A nanobody against a bacterial glutathione peroxidase

The target is a glutathione peroxidase from Alphaproteobacteria, and the binder is a 116-residue nanobody. All structures here are computer models, and every effect on binding is predicted from them rather than measured. Residues are numbered sequentially along each chain, not by an antibody scheme.

Target sequence: MTRKNFRYGAVMAAMGMAGLTMAGTAAMAEPAKTAEATEMVDTAATRFVSIDGEPMSLDAYAGNVVLVVNTASKCGFTPQYEGLQALWSEYQDQGLVVVGVPSGDFADQEFDDNAEVKNFCKLNYGVNFPLTEKTHVVGTEAHPFYDYAQKHLGEDAVPKWNFHKILLNREGVPVKAFNSRVEPQSDELVAAVKAELG

Starting nanobody: QVQLQESGGGLVQAGGSLRLSCVASGRISSDDAMVWFRQAPGKERKFVAAIVGSTLMYAESVKGRFTISRDNAKNTVHLQMNSLKPEDTAVYYCHSENPDEGANYWGKGTQVTVSS

Modelled complex:
Amino acid sequence: MTRKNFRYGAVMAAMGMAGLTMAGTAAMAEPAKTAEATEMVDTAATRFVSIDGEPMSLDAYAGNVVLVVNTASKCGFTPQYEGLQALWSEYQDQGLVVVGVPSGDFADQEFDDNAEVKNFCKLNYGVNFPLTEKTHVVGTEAHPFYDYAQKHLGEDAVPKWNFHKILLNREGVPVKAFNSRVEPQSDELVAAVKAELG
Amino acid sequence: QVQLQESGGGLVQAGGSLRLSCVASGRISSDDAMVWFRQAPGKERKFVAAIVGSTLMYAESVKGRFTISRDNAKNTVHLQMNSLKPEDTAVYYCHSENPDEGANYWGKGTQVTVSS
């Protein structure tokens, strides 16, 4: 049983396709809208705040393959931003979204000011993909997304360092995690992205 | 447990060269990140160069002038600094990162002063 059934109202399954003719174009409009939103439900696990302070929900990316990467500006792996940008630029037209989640959880290697993070990433690495505000990714204050990912992938989803990567399929389900050592344009990561892109 | 010790800093005239070394006393995998950062007085610590396996990365301000290298047999990383400028004046810190265990270590730093 799926929570998607609440979108068909309280009416029994008899209003499915047969009720579609009675509900006319309104019922037809819901399927197109639901194809992108149904697979990624708006929950605490999907609700971020952008680096600009605006609401940013992963459910807006329903239908896309999403690579979620916890990041930092003062880390030895920070140069991976360049490869993440290149990866996104190459596959964005096929439905890839890269989302950076800046965090100071590992050795306090991130600026406190979100504007400084944004400027640093843009000026030094040309980052144009979406970034969240500075966010906790481990521990009791971790953003609920990380609990969600851990329920699907187990310990593999738990970041152990900066530039850990979690791949979501087009339904918003975590399907694979990658250690910080796995470079954005490595064969391993590219193959996984392409497999989910279909 | 890893301890990092930098050496090779000092006073040098603009246009000159220095070679920094960082010796690790403990187990460092060749796949760990070894990083040089620098910090000028009153400024934040800034990335200079990194080596991870065979991949080399440099801050834009040092590309073409600095070279990072690694001798795994000696647990040592080097920073060859050529064509030094007064703005390169800083304390240089060696840093290691093991993402498999979430472990990282900092050296105590070595002062580099470039006089005009």
């Amino acid at each position: 049983m799926t929570r998607k059934n609440f979108r068909y109202g309280a009416v029994m399954a008899a209003m499915g396709m047969a009720g579609l003719t009675m509900a006319g174009t309104a019922a037809m409009a819901e399927p197109a809208k639901t194809a992108e939103a149904t697979e990624m439900v708006d929950t605490a696990a999907t609700r971020f705040v952008s680096i600009d302070g605006e609401p940013m929900s992963l459910d807006a990316y329903a239908g896309n393959v999403v690579l979620v990467v916890n990041t930092a500006s003062k880390c030895g792996f920070t140069p991976q931003y360049e490869g993440l940008q290149a990866l996104w630029s190459e596959y964005q037209d096929q439905g890839l979204v890269v989302v950076g989640v800046p965090s100071g959880d590992f050795a306090d290697q991130e600026f406190d000011d979100n504007a400084e993070v944004k400027n640093f990433c843009k000026l030094n690495y040309g980052v144009n993909f979406p970034l969240t505000e500075k966010t906790h990714v481990v521990g009791t204050e971790a953003h609920p997304f990380y609990d969600y990912a851990q329920k699907h992938l187990g310990e593999d989803a738990v970041p152990k360092w900066n530039f850990h990567k979690i791949l979501l399929n087009r339904e918003g389900v975590p399907v694979k995690a990658f250690n910080s050592r796995v470079e954005p344009q490595s064969d391993e990561l590219v193959a996984a992205v392409k497999a989910e892109l279909g | 447990q890893v301890q990092l010790q930098e050496s090779g800093g000092g006073l040098v005239q603009a246009g000159g060269s220095l070679r920094l070394s960082c010796v690790a006393s403990g187990r460092i995998s060749s796949d760990d990140a070894m990083v040089w950062f620098r910090q000028a007085p009153g400024k934040e610590r800034k990335f200079v160069a990194a080596i991870v396996g065979s991949t080399l990365m440099y801050a834009e301000s040092v590309k073409g002038r600095f070279t990072i290298s690694r001798d795994n047999a000696k647990n040592t990383v080097h920073l060859q600094m050529n064509s030094l400028k007064p703005e390169d004046t800083a304390v240089y810190y060696c840093h290691s990162e093991n993402p498999d265990e979430g472990a990282n270590y900092w050296g105590k730093g070595t002062q580099v002063t470039v006089s005009s």

The starting design covers a short target helix, F77 to Q80, and the loops around it. In the nanobody's CDR1, A33 and V35 rest on target F77 and G76, while D31 and D32 reach target R181. In CDR2, V52 and M57 lie against target F77 and P79. CDR3 runs past target W161, with E97, P99 and N104 touching the ring and D100 pairing with target R181. Framework residues F37 and E44 meet target K74.

Each round applies one or more substitutions to the running best and is compared with it.

Problem: What does G53R in CDR2 do to the starting design?

Solution: Predicted affinity is essentially unchanged. Neither the glycine nor the arginine makes steady contact with the target, so the added charge has no evident partner. The starting design remains the running best.

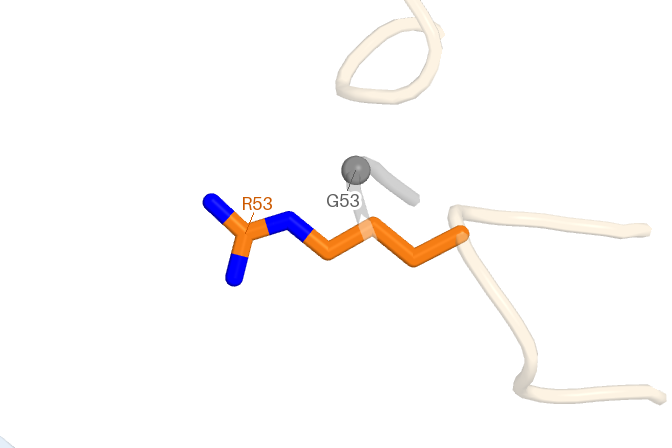
G53R, with the old side chain in gray and the new one in orange; target residues, blue in these close-ups, are too distant to be drawn here. Here and below, any dashes link polar atoms that lie close in one sampled model; the text follows the consensus of the predictions, so the two can differ.

Problem: How does the design respond to A33L in CDR1 together with M57Y in CDR2?

Solution: Predicted affinity is higher, and both substitutions are kept. L33 covers target G76 as well as F77. Where M57 touched only target P79, Y57 also lies against F77, Q80 and E183, hydrogen bonding to the last two. Framework F47 gains contact with target G76, although D32 and N98 lose their bonds to target R181. Fuller coverage of the helix probably outweighs those losses, but neither substitution can be credited alone.

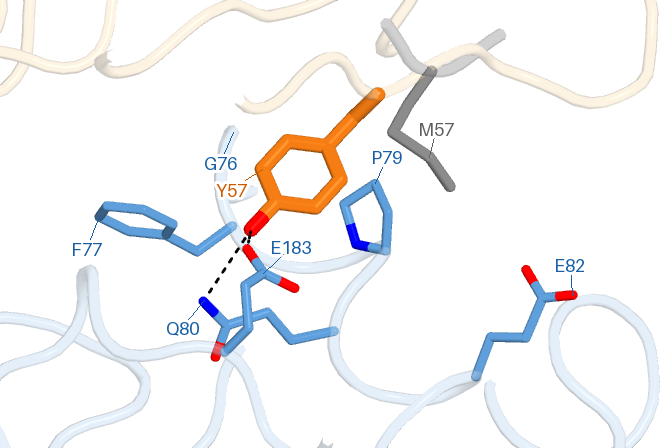
M57Y beside target F77, P79, Q80 and E183.

Problem: What comes of combining S30D in CDR1, S54T in CDR2 and N104Y in CDR3?

Solution: The trio is predicted to stabilize the complex and joins the running best. Positions 30 and 54 have no lasting contact before or after. Y104 keeps the asparagine's contact with target W161 and extends to A107. A broad ring suits this nonpolar surface, making it a plausible contributor, though it is not tested separately.

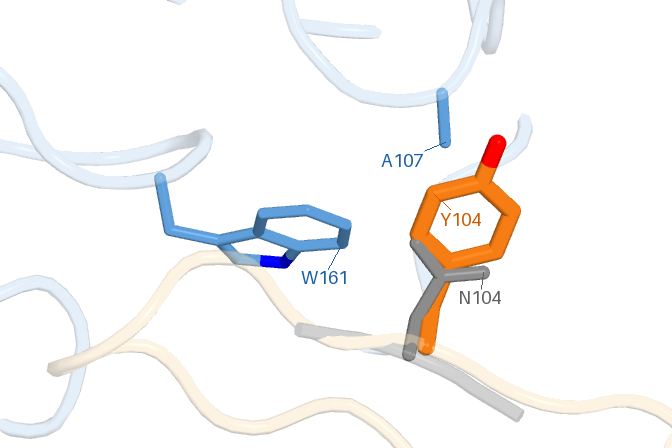
N104Y with target A107 and W161.

Problem: What happens with L33P in CDR1 and Y104L in CDR3?

Solution: Predicted affinity is much lower, so both are discarded. P33 still touches target G76 and F77, but L104 reaches only W161 and lets go of A107. D32 regains its salt bridge to target R181, while D31, F37 and F47 lose contacts. Proline's constrained backbone may disturb CDR1, and leucine may be too small to stand in for tyrosine.

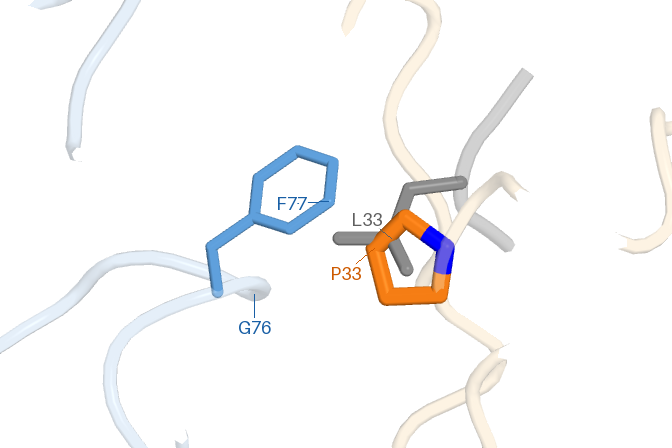
L33P next to target G76 and F77.

Problem: How does Y57K in CDR2 compare?

Solution: The predicted effect is about neutral, and Y57 stays. Lysine keeps the contact with target P79 and trades the tyrosine's hydrogen bonds to Q80 and E183 for a salt bridge with E183. A long side chain ending in a hydrogen-bond donor seems to serve here, with or without a ring.

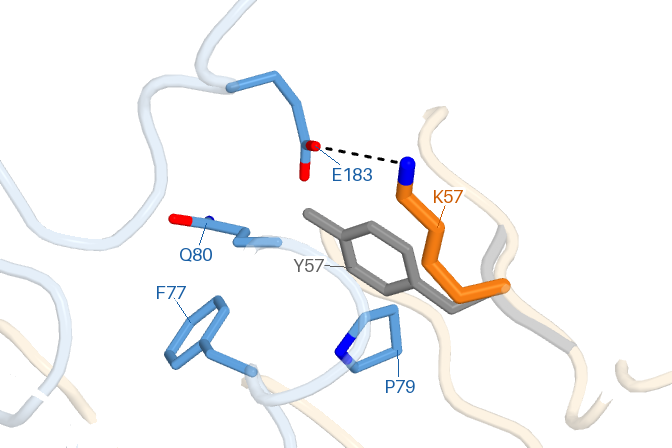
Y57K near target P79, Q80 and E183.

Problem: What is the effect of D100Q in CDR3?

Solution: It is predicted to destabilize the complex severely and is dropped. Aspartate made a hydrogen bond to target N179 and a salt bridge with R181, whereas neutral glutamine makes neither and only grazes K160. D31 switches from a backbone hydrogen bond to a salt bridge with target R181, which apparently cannot replace the CDR3 anchor.

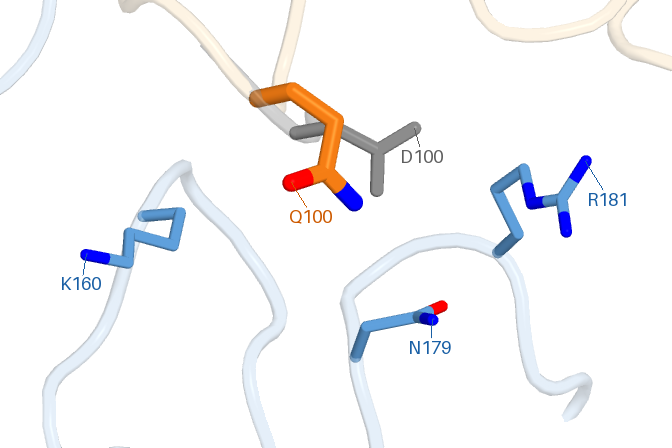
D100Q among target K160, N179 and R181.

Problem: What does G53R in CDR2 do in the current running best?

Solution: This time predicted affinity is higher, and R53 is carried forward. Glycine made no contact, but the arginine now lies against target R181, while framework F37 loses touch with target K74. Arginines can stack despite their like charges, and the nearby nanobody aspartates may soften the repulsion. The contrast with the first round suggests that the intervening substitutions have changed how this loop meets the target.

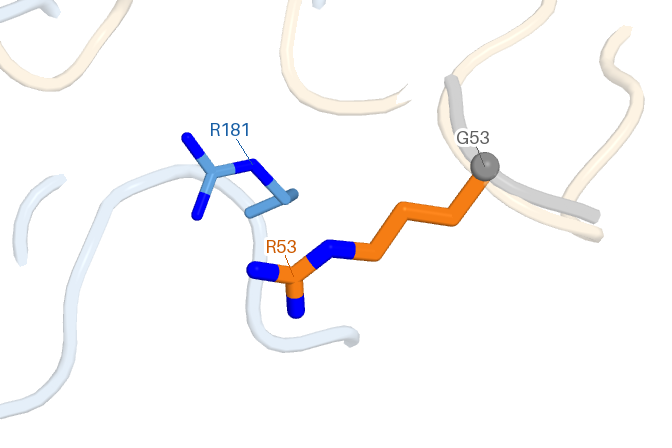
G53R alongside target R181.

Problem: How do P99T and D100E fare together in CDR3?

Solution: The predicted effect is strongly negative, and neither is kept. T99 retains the proline's contacts with target F77 and W161 and adds hydrogen bonds to N179 and R181. E100 reproduces both of the aspartate's bonds, though D31 loses its backbone hydrogen bond to target R181. The contacts do not explain so large a drop, but the loop may depend on proline's rigidity or aspartate's shorter reach.

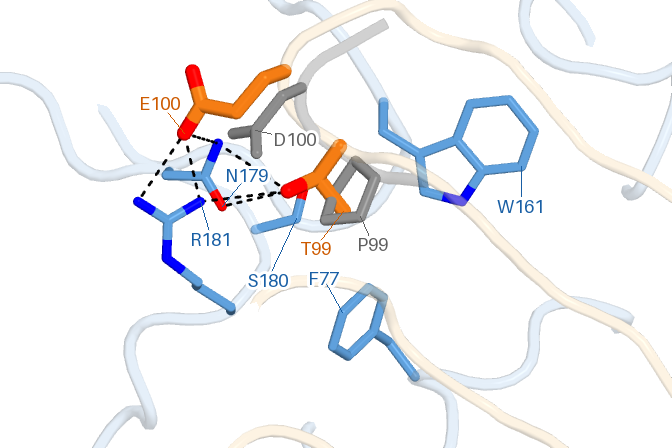
P99T and D100E with target F77, W161, N179 and R181.

Problem: What follows from D31E and L33M in CDR1, plus Y57E in CDR2?

Solution: Predicted affinity falls sharply, and the running best stands. E31 adds a salt bridge with target R181, and M33 touches the same residues as leucine. E57 still meets target P79, but gives up the hydrogen bond to Q80 and brings a negative charge close to E183. Nanobody T55 also loses its hydrogen bond to that glutamate. Repulsion is a reasonable suspect, although the three effects are not separated.

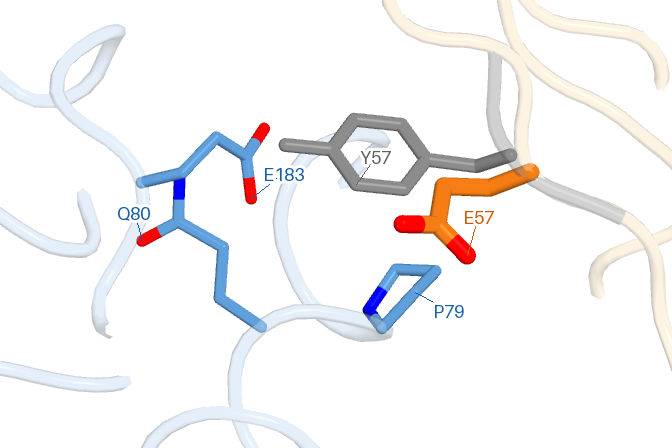
Y57E near target P79, Q80 and E183.

Problem: What does L33F do in CDR1?

Solution: Predicted affinity is far lower, so leucine stays. L33 sat against target G76 and F77, but with phenylalanine the model finds no reliable binding arrangement. A rigid ring may be too bulky here, though there are no trustworthy new contacts to confirm that.

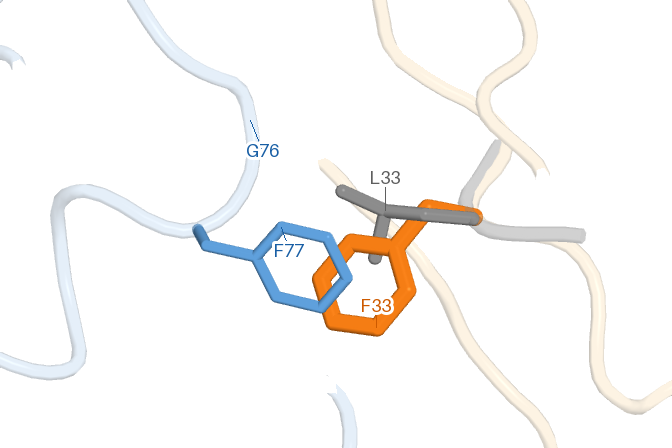
L33F with target G76 and F77.

Problem: And L33M on its own, at the same CDR1 position?

Solution: The predicted effect is negative, and methionine is not adopted. Both side chains touch target G76 and F77, so the contacts leave the difference unexplained. Leucine's particular shape may fit this surface more snugly than a flexible, unbranched chain.

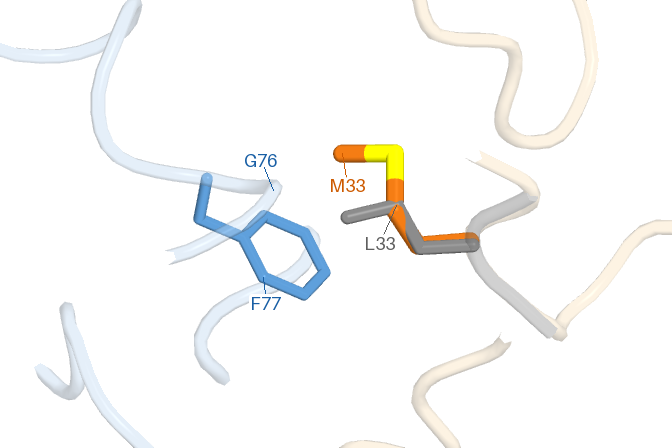
L33M against target G76 and F77.

Problem: What happens when CDR1 takes D31L?

Solution: The substitution is predicted to destabilize the complex greatly and is set aside. D31 lay against target R181 and hydrogen bonded to it through the backbone, while L31 has no steady contact at all. Leucine has the same backbone groups, so the side chain probably influences where the loop sits beside this positive charge.

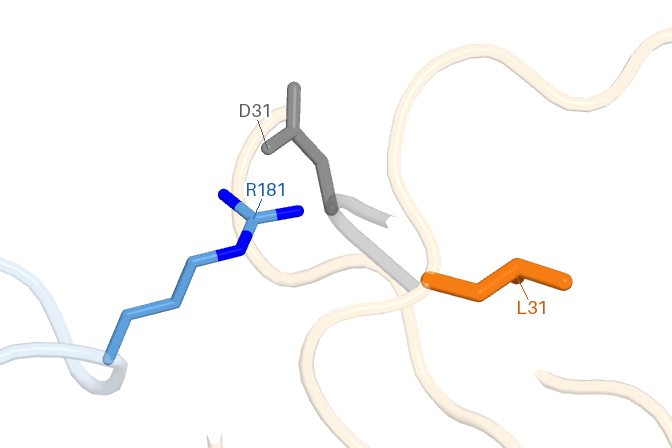
D31L and target R181.

Problem: How does the pair of L33I in CDR1 and V52Y in CDR2 perform?

Solution: Predicted affinity drops a long way, and both are rejected. I33 keeps the contacts with target G76 and F77, and Y52 touches F77 in addition to the valine's partner, R181. However, D31 and R53 no longer pack against target R181, and F47 leaves target G76. The tyrosine may crowd its neighbors, or isoleucine's earlier branch may fit poorly.

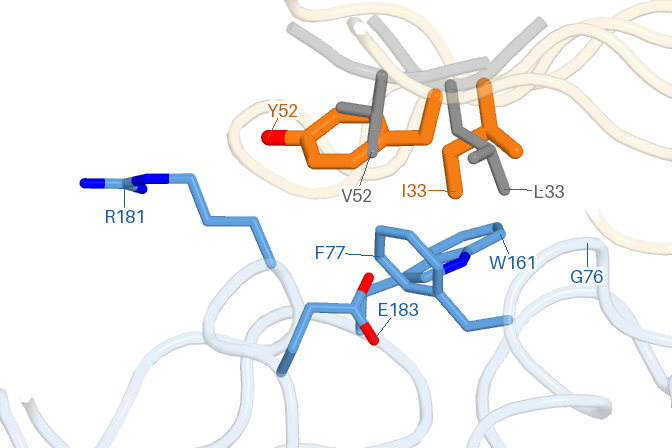
L33I and V52Y with target G76, F77 and R181.

Problem: What about D31W in CDR1, V52E in CDR2 and Y104D in CDR3?

Solution: Their predicted effect is heavily negative, so none is retained. W31 preserves the aspartate's contacts with target R181, and E52 replaces valine's packing with a salt bridge to it. D104 keeps target W161 but loses A107. R53 leaves target R181 and T55 loses its bond to target E183, while the framework regains contacts around target K74. The new salt bridges seem a poor trade for the lost packing.

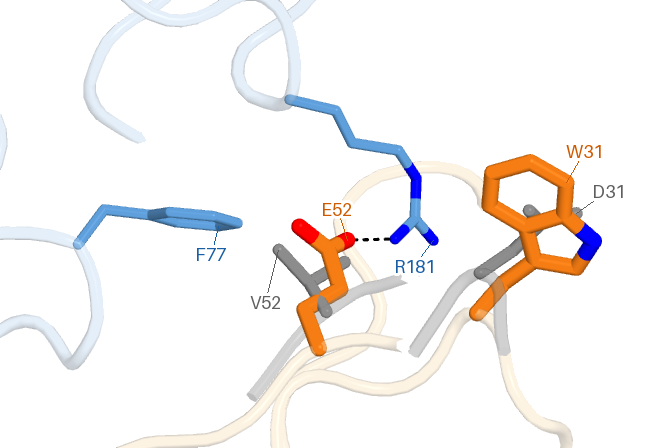
D31W and V52E near target F77 and R181.

Problem: What results from D31E in CDR1, Y57M in CDR2 and E97Y in CDR3?

Solution: Predicted affinity is much lower, and the running best is unchanged. The model cannot place this variant with confidence, so only the old contacts are informative. E97 hydrogen bonded to target Q109, W161 and the backbone of G76, a network that tyrosine is unlikely to reproduce. Methionine also lacks the hydroxyl that Y57 offered target Q80. The blame cannot be pinned on one substitution.

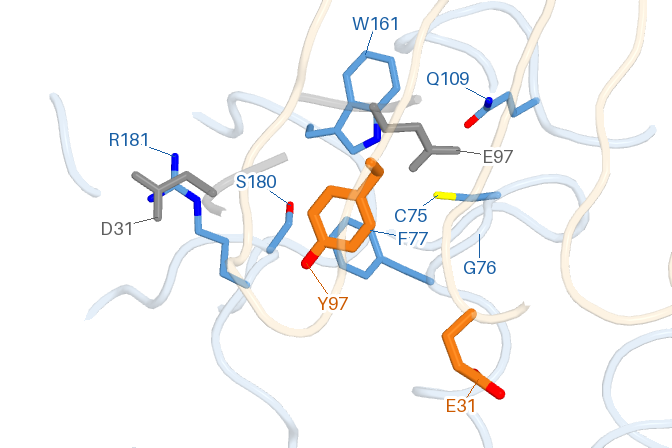
E97Y and D31E with target G76, Q109, W161 and R181.

Problem: What does E97R alone do in CDR3?

Solution: A large destabilization of the complex is predicted, and E97 stays. Again, no dependable binding arrangement emerges. Glutamate's carboxylate accepts hydrogen bonds, whereas arginine is longer, positive and a donor. That mismatch with target G76, Q109 and W161 is the likely cause.

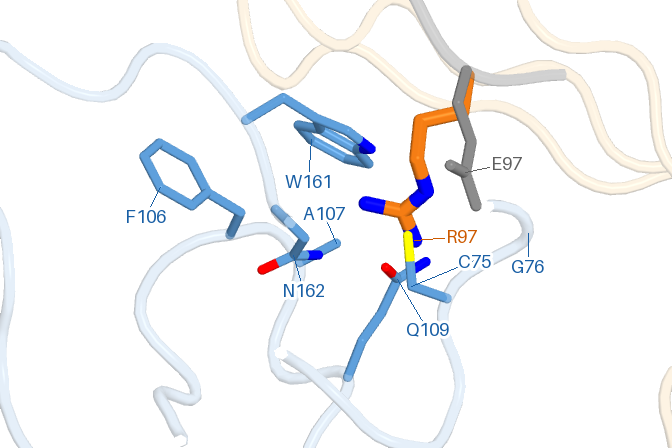
E97R laid onto the earlier design's pose, near target G76, Q109 and W161.

Problem: How do L33M in CDR1 and R53H in CDR2 behave together?

Solution: The predicted effect is strongly negative, and neither goes forward. M33 again touches target G76 and F77, but H53 only brushes R181, where arginine packed against it. T55 also loses its hold on target E183. Methionine alone had a smaller predicted cost, which suggests that shortening residue 53 adds to the damage.

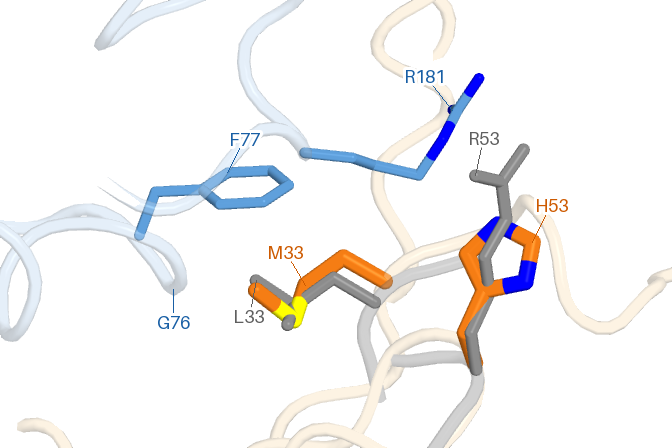
L33M and R53H with target G76, F77 and R181.

Problem: What is the effect of P99M in CDR3?

Solution: Predicted affinity is far lower, so proline is kept. M99 touches target F77, W161 and R181 as proline did, and adds S180. Yet E97 loses its hydrogen bond to target G76, and D100 loses its bond to target N179. Proline probably shapes the loop for these neighbors, which would also fit the result with P99T and D100E.

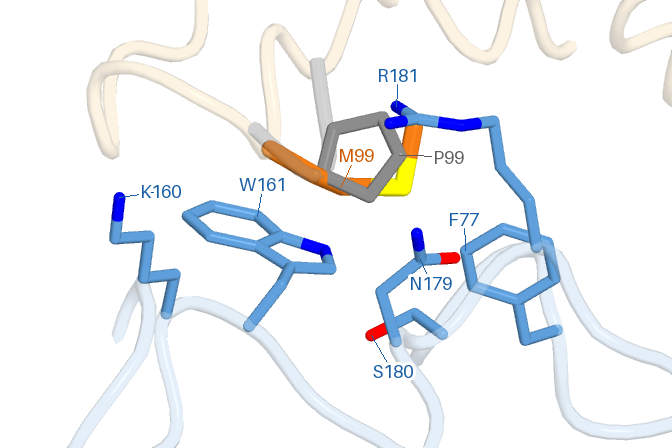
P99M among target F77, W161, S180 and R181.

The best design overall comes from round 7 and carries S30D, A33L, G53R, S54T, M57Y and N104Y. Its predicted affinity is far higher than that of the start, and its interface is modelled with confidence.

Final nanobody: QVQLQESGGGLVQAGGSLRLSCVASGRISDDDLMVWFRQAPGKERKFVAAIVRTTLYYAESVKGRFTISRDNAKNTVHLQMNSLKPEDTAVYYCHSENPDEGAYYWGKGTQVTVSS

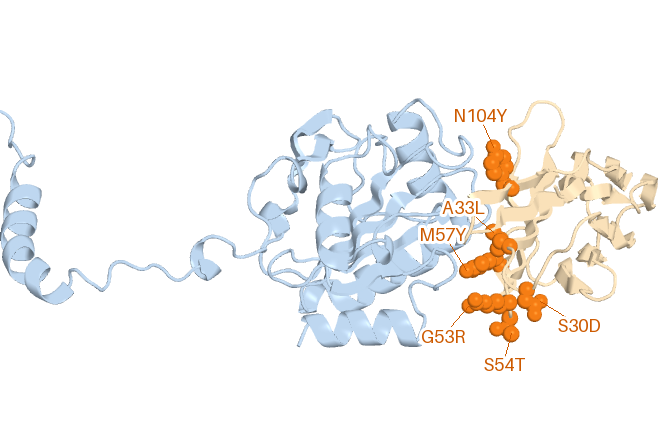
The final complex, with the target in pale blue, the nanobody in pale orange and the side chains that differ from the start as orange spheres.

For this target, the predictions favor a firmly shaped CDR3. Nanobody E97 accepts hydrogen bonds from target G76, Q109 and W161, P99 sits among target F77, W161 and R181, and D100 ties down target N179 and R181. Tyrosine at 104 covers target A107 and W161, although its replacements were only tried alongside other changes.

At the helix, the predictions favor leucine at nanobody position 33, supported by V35 and F47. Position 57 suits a long hydrogen-bond donor, tyrosine or lysine, that can lie on target P79 and reach Q80 or E183. Around target R181, they favor D31, a compact V52 and, in this background, R53.

The predictions argue against removing the acids at 97 and 100, replacing P99, putting leucine at 31, or using phenylalanine or methionine at 33. More tentatively, they disfavor a negative charge beside target E183. Extra hydrogen bonds and salt bridges are no guarantee of higher predicted affinity, especially when a neighboring residue loses its grip.